A protein surface rich in carboxylates is well served by water. A binder must replace the hydrogen bonds that it strips from these groups while fitting closely against the nonpolar side chains between them. The UPF0231 protein VSAL_I2591 of Aliivibrio salmonicida poses this problem to a nanobody, with aliphatic side chains exposed on its strands and acidic residues around them.

Target sequence: MDYEFKKNTLDGTYHANFSMGHEAMGRWLVEDVAKDTELLAELYKQIAAVKNTQDEWKLSGKVMTLVLTDQEVIVQENALFENSEEEFEEDIHIYDDECISVCGLEDFETMLQSWEAFIRRF

Starting nanobody: QWQLVESGGGLVQAGGSLRLSCTASGFTISRDLTGWYRQTAGNEREWVAFIKPGGSTVYADSVKGRFTISRDNAKNTVYLQMNSLKPEDTAVYYCATWDVTRGEFRSWGQGTPVTVSS

A model of the two together, with the target as the first chain:
């Protein structure tokens, strides 16, 4: 998983460009984490808590849900939980693979550290 | 009820190829996020590749360009094509699926061992 962070100095908005297949992770990071340092601290705590366990930790945001486990991190849009099985009958109007992202726990932790370092500069 | 069966492992020389299969019964695998994982003795399982319900794929950096995950919906089967195998690819390989609508993993398969000799 590759990423690049930028700040628009004219309007103060943050942008995250993630490698193909990880767009949902980028949206979650910019929109739900943003500059929330209390959330970042909680994320690091929960990352440490799931390591070397079979535990999982979920964080339900406004639009996205994050799931942490020892092996992987999943981000998906909340709408995917509410959809019926008909969304998987290959109806292109219902499902979009850009609505889910998955990566390893170590890659996720490294990404958060990079994001924290980036927002601290500004 | 739900079962995942991995197959296709074996002994292969470095530089060789293997194709692993993960066959699902009791559910439709194409509706899930399906992953391949591997585990060496004394180490944690690590993810290798994922295929999303819509067919998009994601790979760990250590296997990009060498491994290809794919799905045959008619056979309810996910494959891992492993090319240019290295001794560090030696592991037991597992598949698992994430049920997107319930937000939970289904059970793991029993695993298929792969040994890559130098």
């Amino acid at each position: 998983m590759d990423y690049e962070f930028k700040k628009n100095t004219l309007d103060g908005t943050y942008h995250a460009n993630f490698s193909m297949g990880h767009e949902a992770m980028g949206r979650w990071l910019v929109e739900d984490v943003a500059k929330d340092t209390e959330l970042l601290a909680e994320l690091y705590k929960q990352i440490a808590a799931v390591k070397n366990t079979q535990d999982e930790w979920k964080l339900s945001g406004k639009v996205m849900t994050l799931v942490l486990t020892d092996q992987e991190v999943i981000v998906q849009e909340n709408a995917l939980f509410e959809n019926s099985e008909e969304e998987f009958e290959e109806d292109i109007h219902i499902y979009d693979d850009e609505c889910i992202s998955v990566c390893g726990l170590e890659d996720f932790e490294t990404m958060l550290q990079s994001w924290e370092a980036f927002i601290r500069r500004f | 009820q739900w079962q995942l069966v991995e197959s296709g492992g074996g002994l292969v020389q470095a530089g060789g190829s293997l194709r692993l299969s993960c066959t699902a019964s009791g559910f439709t695998i194409s509706r899930d996020l399906t992953g391949w994982y591997r585990q060496t003795a004394g180490n944690e399982r690590e993810w290798v590749a994922f295929i999303k319900p819509g067919g998009s794929t994601v790979y760990a950096d250590s296997v990009k360009g060498r491994f290809t995950i794919s799905r045959d919906n008619a056979k309810n089967t996910v494959y891992l094509q492993m090319n240019s195998l290295k001794p560090e690819d030696t592991a037991v390989y597992y598949c698992a699926t994430w049920d997107v609508t319930r937000g939970e993993f289904r059970s793991w398969g029993q695993g298929t061992p792969v040994t890559v000799s130098s």

At the outset, binder Leu33, Phe50, Trp98 and Phe105 cover a patch formed by target Val67, Ile74, Ile100 and Val102, while the CDR2 loop hydrogen-bonds to target Asp97. Every structure and effect described here is computed, and none is measured in a laboratory. Each variant is compared with its parent, the best design so far, and all substitutions are in the binder.

## Variant 1: positions 31, 58 and 98

The first variant combines p.Arg31Met, p.Val58Tyr and p.Trp98Tyr. In the parent, Arg31 grazes target Phe88, Val58 rests against target His22, and Trp98 covers target Val67 and Ile74 while hydrogen-bonding to Gln76. Predicted binding is far weaker, and the starting design stays. No reliable pose emerges, so contacts cannot show which substitution is responsible.

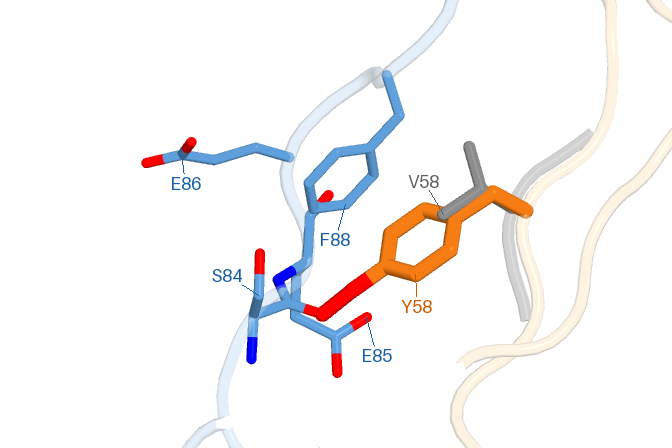
The p.Val58Tyr site near target Ser84, Glu85, Glu86 and Phe88, with the parent overlaid on the new pose, the old side chain gray, the new one orange and target residues blue. Throughout, dashed lines are the polar contacts of just the one model drawn; a bond that most other predictions lack is treated as absent in the text.

## Variant 2: positions 31 and 101

Here p.Arg31Asp and p.Thr101Phe replace two peripheral residues: Arg31 brushes target Phe88, and Thr101 skims target Leu80, Phe81 and Glu87. The variant is predicted to bind more tightly and becomes the parent. Asp31 has no lasting contact, but the backbone of Phe101 hydrogen-bonds to that of target Glu82, and binder Phe105 gains packing against target Val67 and Thr69. A better seating of CDR3 may explain the gain, although neither substitution is isolated.

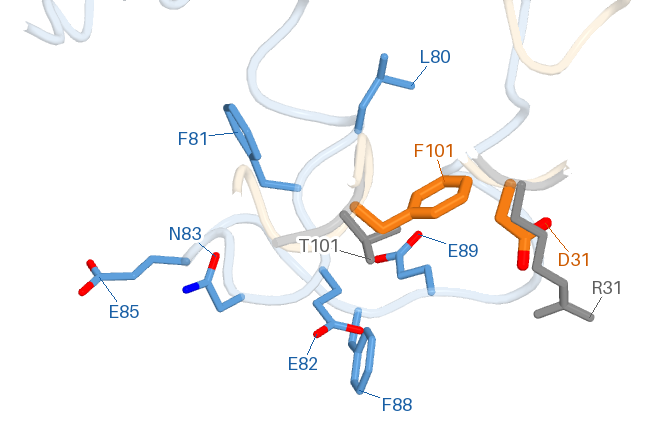
The substitutions p.Thr101Phe and p.Arg31Asp, with target residues including Leu80, Phe81, Glu82 and Phe88.

## Variant 3: positions 31 and 101 again

With p.Asp31Arg and p.Phe101Ser, arginine returns to a position lacking a steady partner, and the residue bonded to the target Glu82 backbone loses its ring. The pair is expected to hurt binding and is dropped. Arg31 only grazes target Phe88 and Tyr95, while Ser101 bonds to target Tyr95 in place of Glu82. Binder Phe105 loses its recently gained packing, which suggests that CDR3 has shifted.

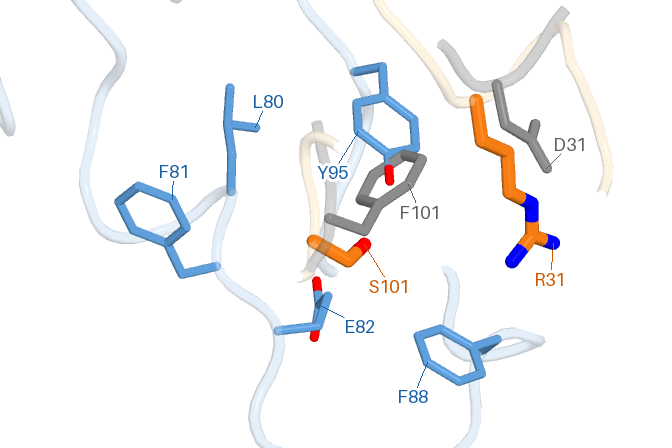
The substitutions p.Phe101Ser and p.Asp31Arg, with target Leu80, Phe81, Glu82, Phe88 and Tyr95.

## Variant 4: position 101

Made alone, p.Phe101Ser alters the backbone partner of target Glu82 and leaves binder Asp31 in place. Predicted binding is stronger, and this variant becomes the parent. Ser101 keeps the backbone hydrogen bond, which evidently needs no aromatic ring. Binder Glu46 gains a backbone bond to target Gln71 and binder Phe50 meets target Glu72, although binder Phe105 leaves target Val67. Variants 3 and 4 differ only at position 31, so aspartate is favored over arginine in this background.

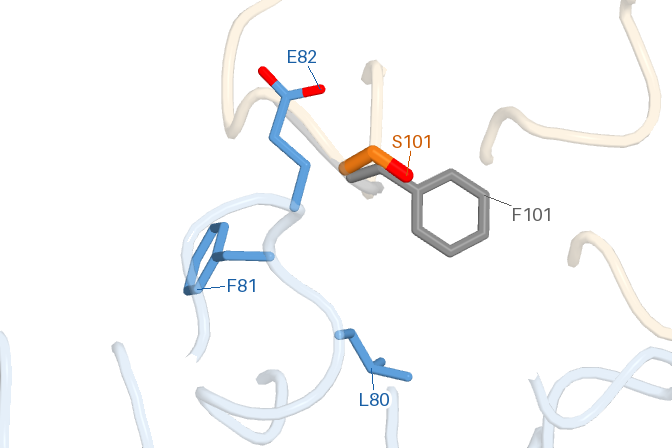
The p.Phe101Ser site beside target Leu80, Phe81 and Glu82.

## Variant 5: positions 31, 58 and 105

This variant carries p.Asp31Arg, p.Val58Thr and p.Phe105Trp. Beforehand, Asp31 has no steady partner, Val58 touches target His22, and Phe105 lies against target Thr69, Glu72 and Ile74. The set is predicted to improve binding slightly, and all three substitutions are carried forward.

Arg31 now forms a salt bridge with target Asp91 and leans on Tyr95. Thr58, branched like valine but bearing a hydroxyl, keeps the packing against target His22 and adds a hydrogen bond. Trp105 covers target Glu72 and Ile74. Credit cannot be divided: given variant 3, arginine may depend on its new companions, or they may be offsetting its cost.

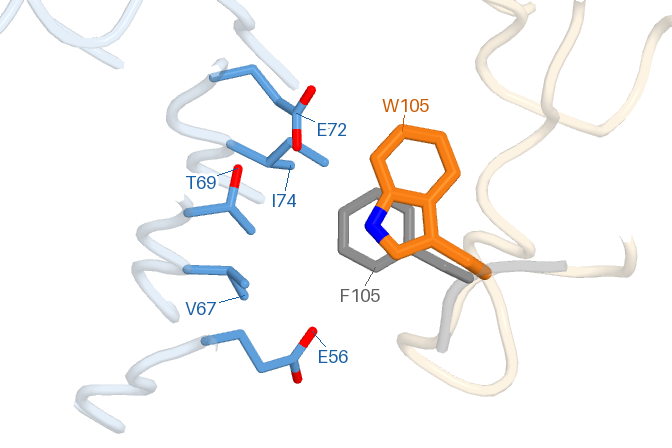
The p.Phe105Trp site among target Glu56, Val67, Thr69, Glu72 and Ile74.

## Variant 6: positions 53, 98 and 102

The substitutions are p.Pro53Phe, p.Trp98Thr and p.Arg102Trp. Pro53 sits against target Tyr95, Trp98 engages target Val67, Ile74 and Gln76, and Arg102 lightly touches target Phe81 and Glu82. The variant is predicted to bind much more weakly and is set aside. It has no dependable pose. Removing a large ring from the nonpolar patch is a plausible cause, but either accompanying change could contribute.

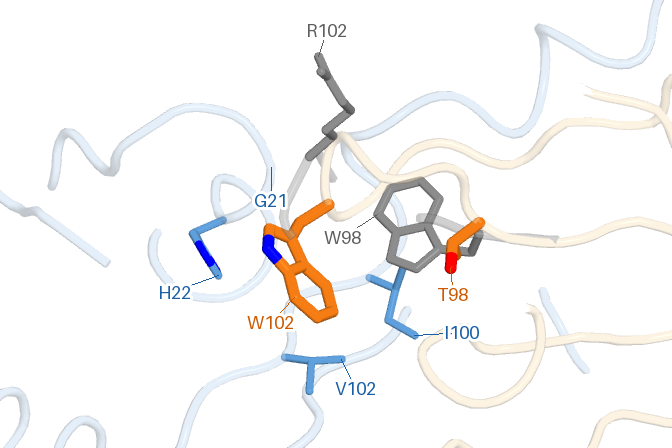
The substitutions p.Arg102Trp and p.Trp98Thr, with the parent overlaid on the new pose and target Gly21, His22, Ile100 and Val102 drawn.

## Variant 7: position 34

In p.Thr34Val, a methyl replaces the hydroxyl of a CDR1 residue that makes no steady contact with the target. Predicted binding is essentially unchanged, and the parent keeps threonine. Val34 also lacks a partner, which probably explains the indifference, despite some rearranged hydrogen bonds around target Tyr95 and Asp97.

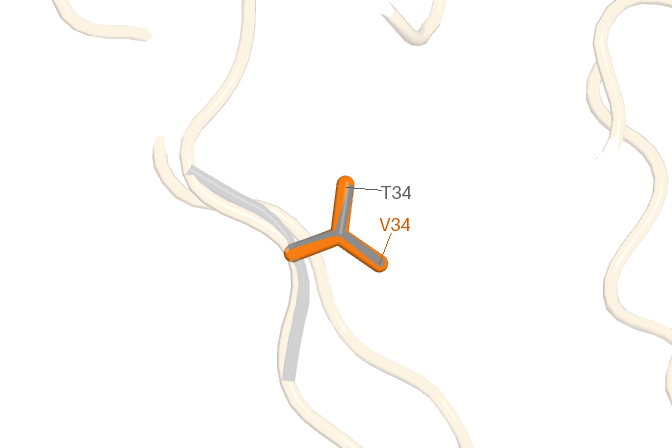
The p.Thr34Val site, with no target residue near enough to draw.

## Variant 8: position 33

The substitution p.Leu33Val shortens a side chain that touches target Ile74, Ile100 and Val102. It is expected to hurt binding severely, so leucine stays. The complex can no longer be modelled with confidence. Valine is also hydrophobic, so the likely issue is fit: nonpolar packing requires close approach, and a shorter side chain that branches nearer the backbone may not reach the patch.

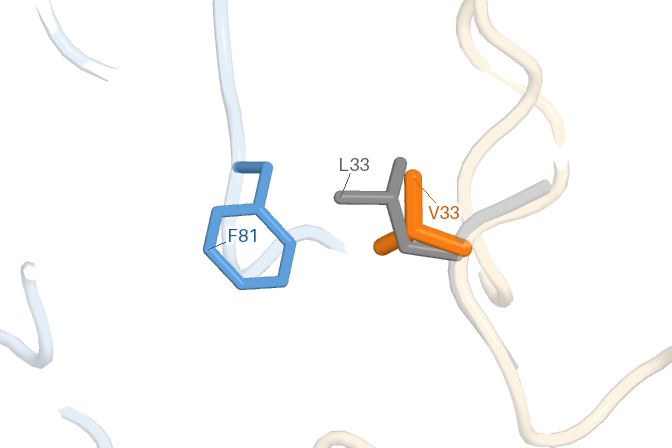
The p.Leu33Val site and target Phe81, with the parent overlaid on the new pose.

## Variant 9: positions 31, 50 and 101

Here p.Arg31Tyr, p.Phe50Gly and p.Ser101Tyr come together. Arg31 pairs with target Asp91 and touches Tyr95, Phe50 lies on target Glu72 and Val102, and Ser101 bonds to the target Glu82 backbone. The combination is predicted to impair binding greatly and is discarded. No trustworthy pose remains. Losing both a charge and a packing ring could account for this, though the individual effects are unresolved.

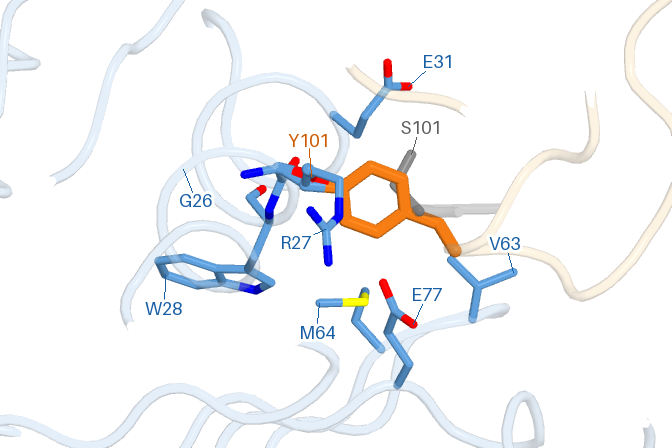
The p.Ser101Tyr site, with the parent overlaid on the new pose and target residues including Arg27, Trp28, Glu31 and Glu77.

## Variant 10: position 58

The change p.Thr58Ser removes a methyl group from the residue that both packs against and hydrogen-bonds to target His22. Predicted binding is much weaker, and threonine is retained. Despite its hydroxyl, Ser58 only brushes target His22 and Val102. Since valine also packs here in earlier parents, the branched shape seems to matter, perhaps both filling space and orienting the threonine hydroxyl.

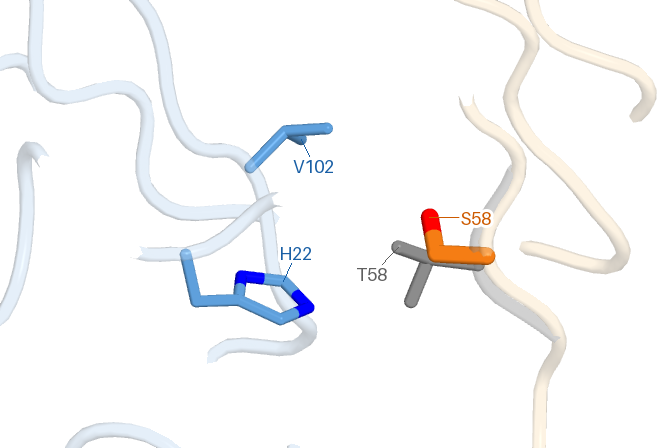
The p.Thr58Ser site beside target His22 and Val102.

## Variant 11: positions 54, 55 and 98

This variant joins p.Gly54Arg and p.Gly55Arg with p.Trp98Tyr. Both glycines offer backbone hydrogen bonds to target Asp97, while Trp98 spans target Val67, Ile74 and Gln76. It is predicted to bind far more weakly, leaving the parent in place.

Arg54 keeps its backbone bond and adds a salt bridge to target Asp96, but Arg55 scarcely meets target Asp97. Tyr98 still bonds to target Gln76 and touches Ile74, while exchanging Val67 for Ile100. Framework bonds to target Gln71 disappear. Added charge pairing apparently cannot offset a disturbed turn, altered ring packing, or both.

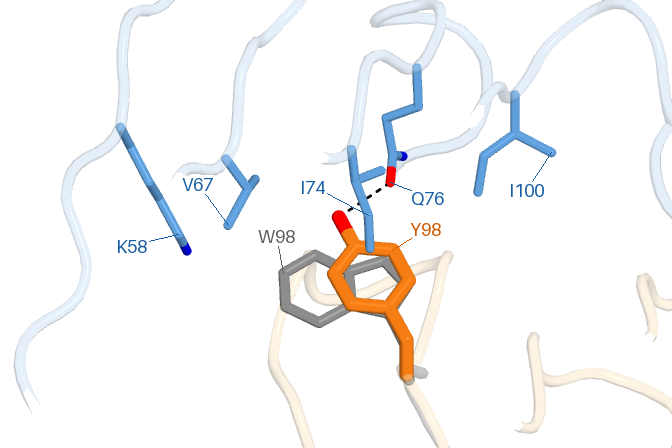
The p.Trp98Tyr site among target Lys58, Val67, Ile74, Gln76 and Ile100.

## Variant 12: position 50

With p.Phe50Leu, an aliphatic side chain replaces the ring lying across target Glu72 and Val102. This is predicted to impair binding sharply and is not kept. Leu50 retains only the Val102 contact. Binder Trp47 also loses its packing against target Gly104, as does binder Lys52 against target Gly21 and Ile100. The broad, flat ring may therefore help seat its neighbors.

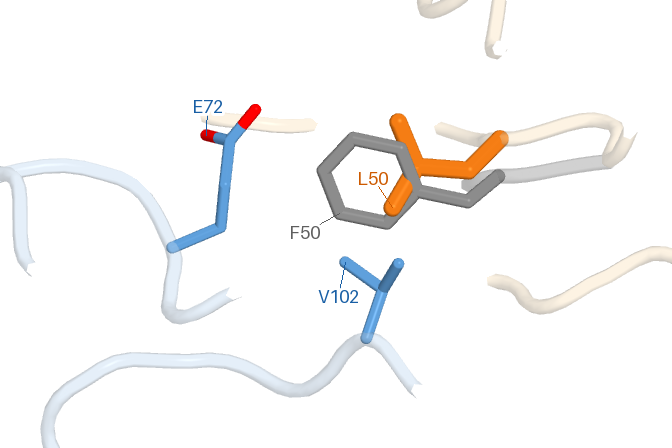
The p.Phe50Leu site beside target Glu72 and Val102.

## Variant 13: positions 56 and 105

The pair p.Ser56Ala and p.Trp105Phe alters a serine that bonds to target Asp97 through both backbone and hydroxyl, and a ring covering target Glu72 and Ile74. Predicted binding is far weaker, and the parent stands. There is no reliable pose to interpret. Because phenylalanine serves at position 105 in earlier parents, suspicion falls on the lost hydroxyl, though that change is not tested alone.

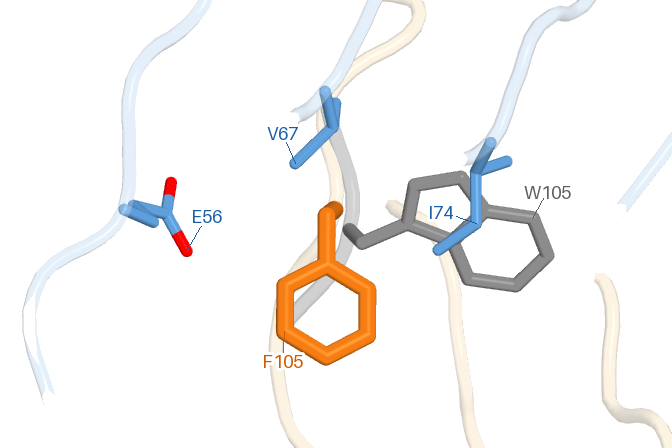
The p.Trp105Phe site near target Glu56, Val67 and Ile74, with the parent overlaid on the new pose.

## Variant 14: positions 58, 101 and 105

The substitutions p.Thr58Val, p.Ser101Thr and p.Trp105Tyr affect, respectively, the partners of target His22, the Glu82 backbone, and Glu72 with Ile74. Together they are expected to hurt binding greatly, and none is adopted. Val58 touches target His22 without a hydrogen bond, and Thr101 loses the backbone bond. Tyr105 bonds to target Glu72 and touches Thr69 but leaves Ile74. Framework bonds to target Gln71 are also lost, so several losses may be adding up.

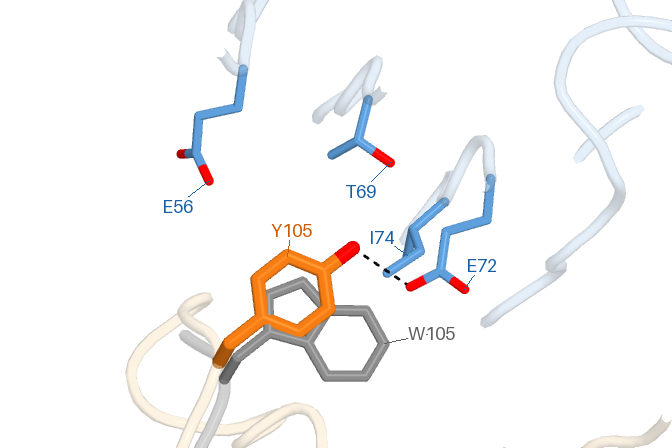
The p.Trp105Tyr site among target Glu56, Thr69, Glu72 and Ile74.

## What the site favors

The best design is variant 5, which is predicted to bind far more tightly than the starting nanobody. Its net substitutions are p.Val58Thr, p.Thr101Ser and p.Phe105Trp.

Final sequence: QWQLVESGGGLVQAGGSLRLSCTASGFTISRDLTGWYRQTAGNEREWVAFIKPGGSTTYADSVKGRFTISRDNAKNTVYLQMNSLKPEDTAVYYCATWDVSRGEWRSWGQGTPVTVSS

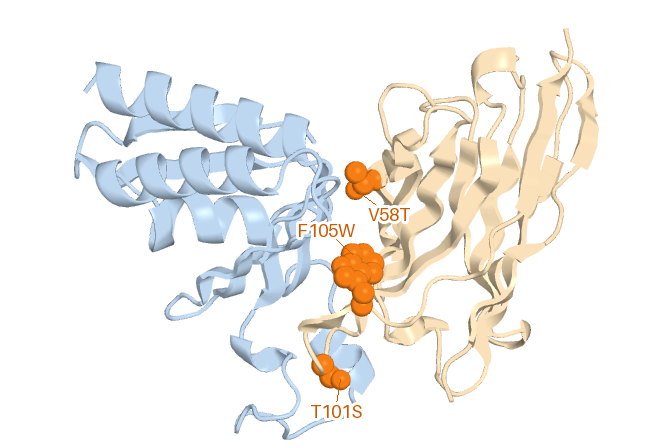
The whole final complex, with the target pale blue, the binder pale orange and the side chains that differ from the start as orange spheres.

The predictions favor close nonpolar cover of the target's strands. The clearest evidence supports leucine at binder position 33, an aromatic phenylalanine at 50, and a branched residue at 58, where threonine both packs against and bonds to target His22. Tryptophans at binder positions 98 and 105 complete the cover, although they are only varied alongside other positions.

Around this core, the favored design engages target Asp97 through binder Lys52, Gly54, Gly55 and Ser56, and the target Glu82 backbone through binder Ser101. Binder Arg31 can pair with target Asp91, but its value depends on context, while position 34 accepts threonine or valine. The predictions argue against trimming the packing side chains, even conservatively, and against adding positive charge at the expense of the backbone hydrogen bonds that already satisfy this acidic surface.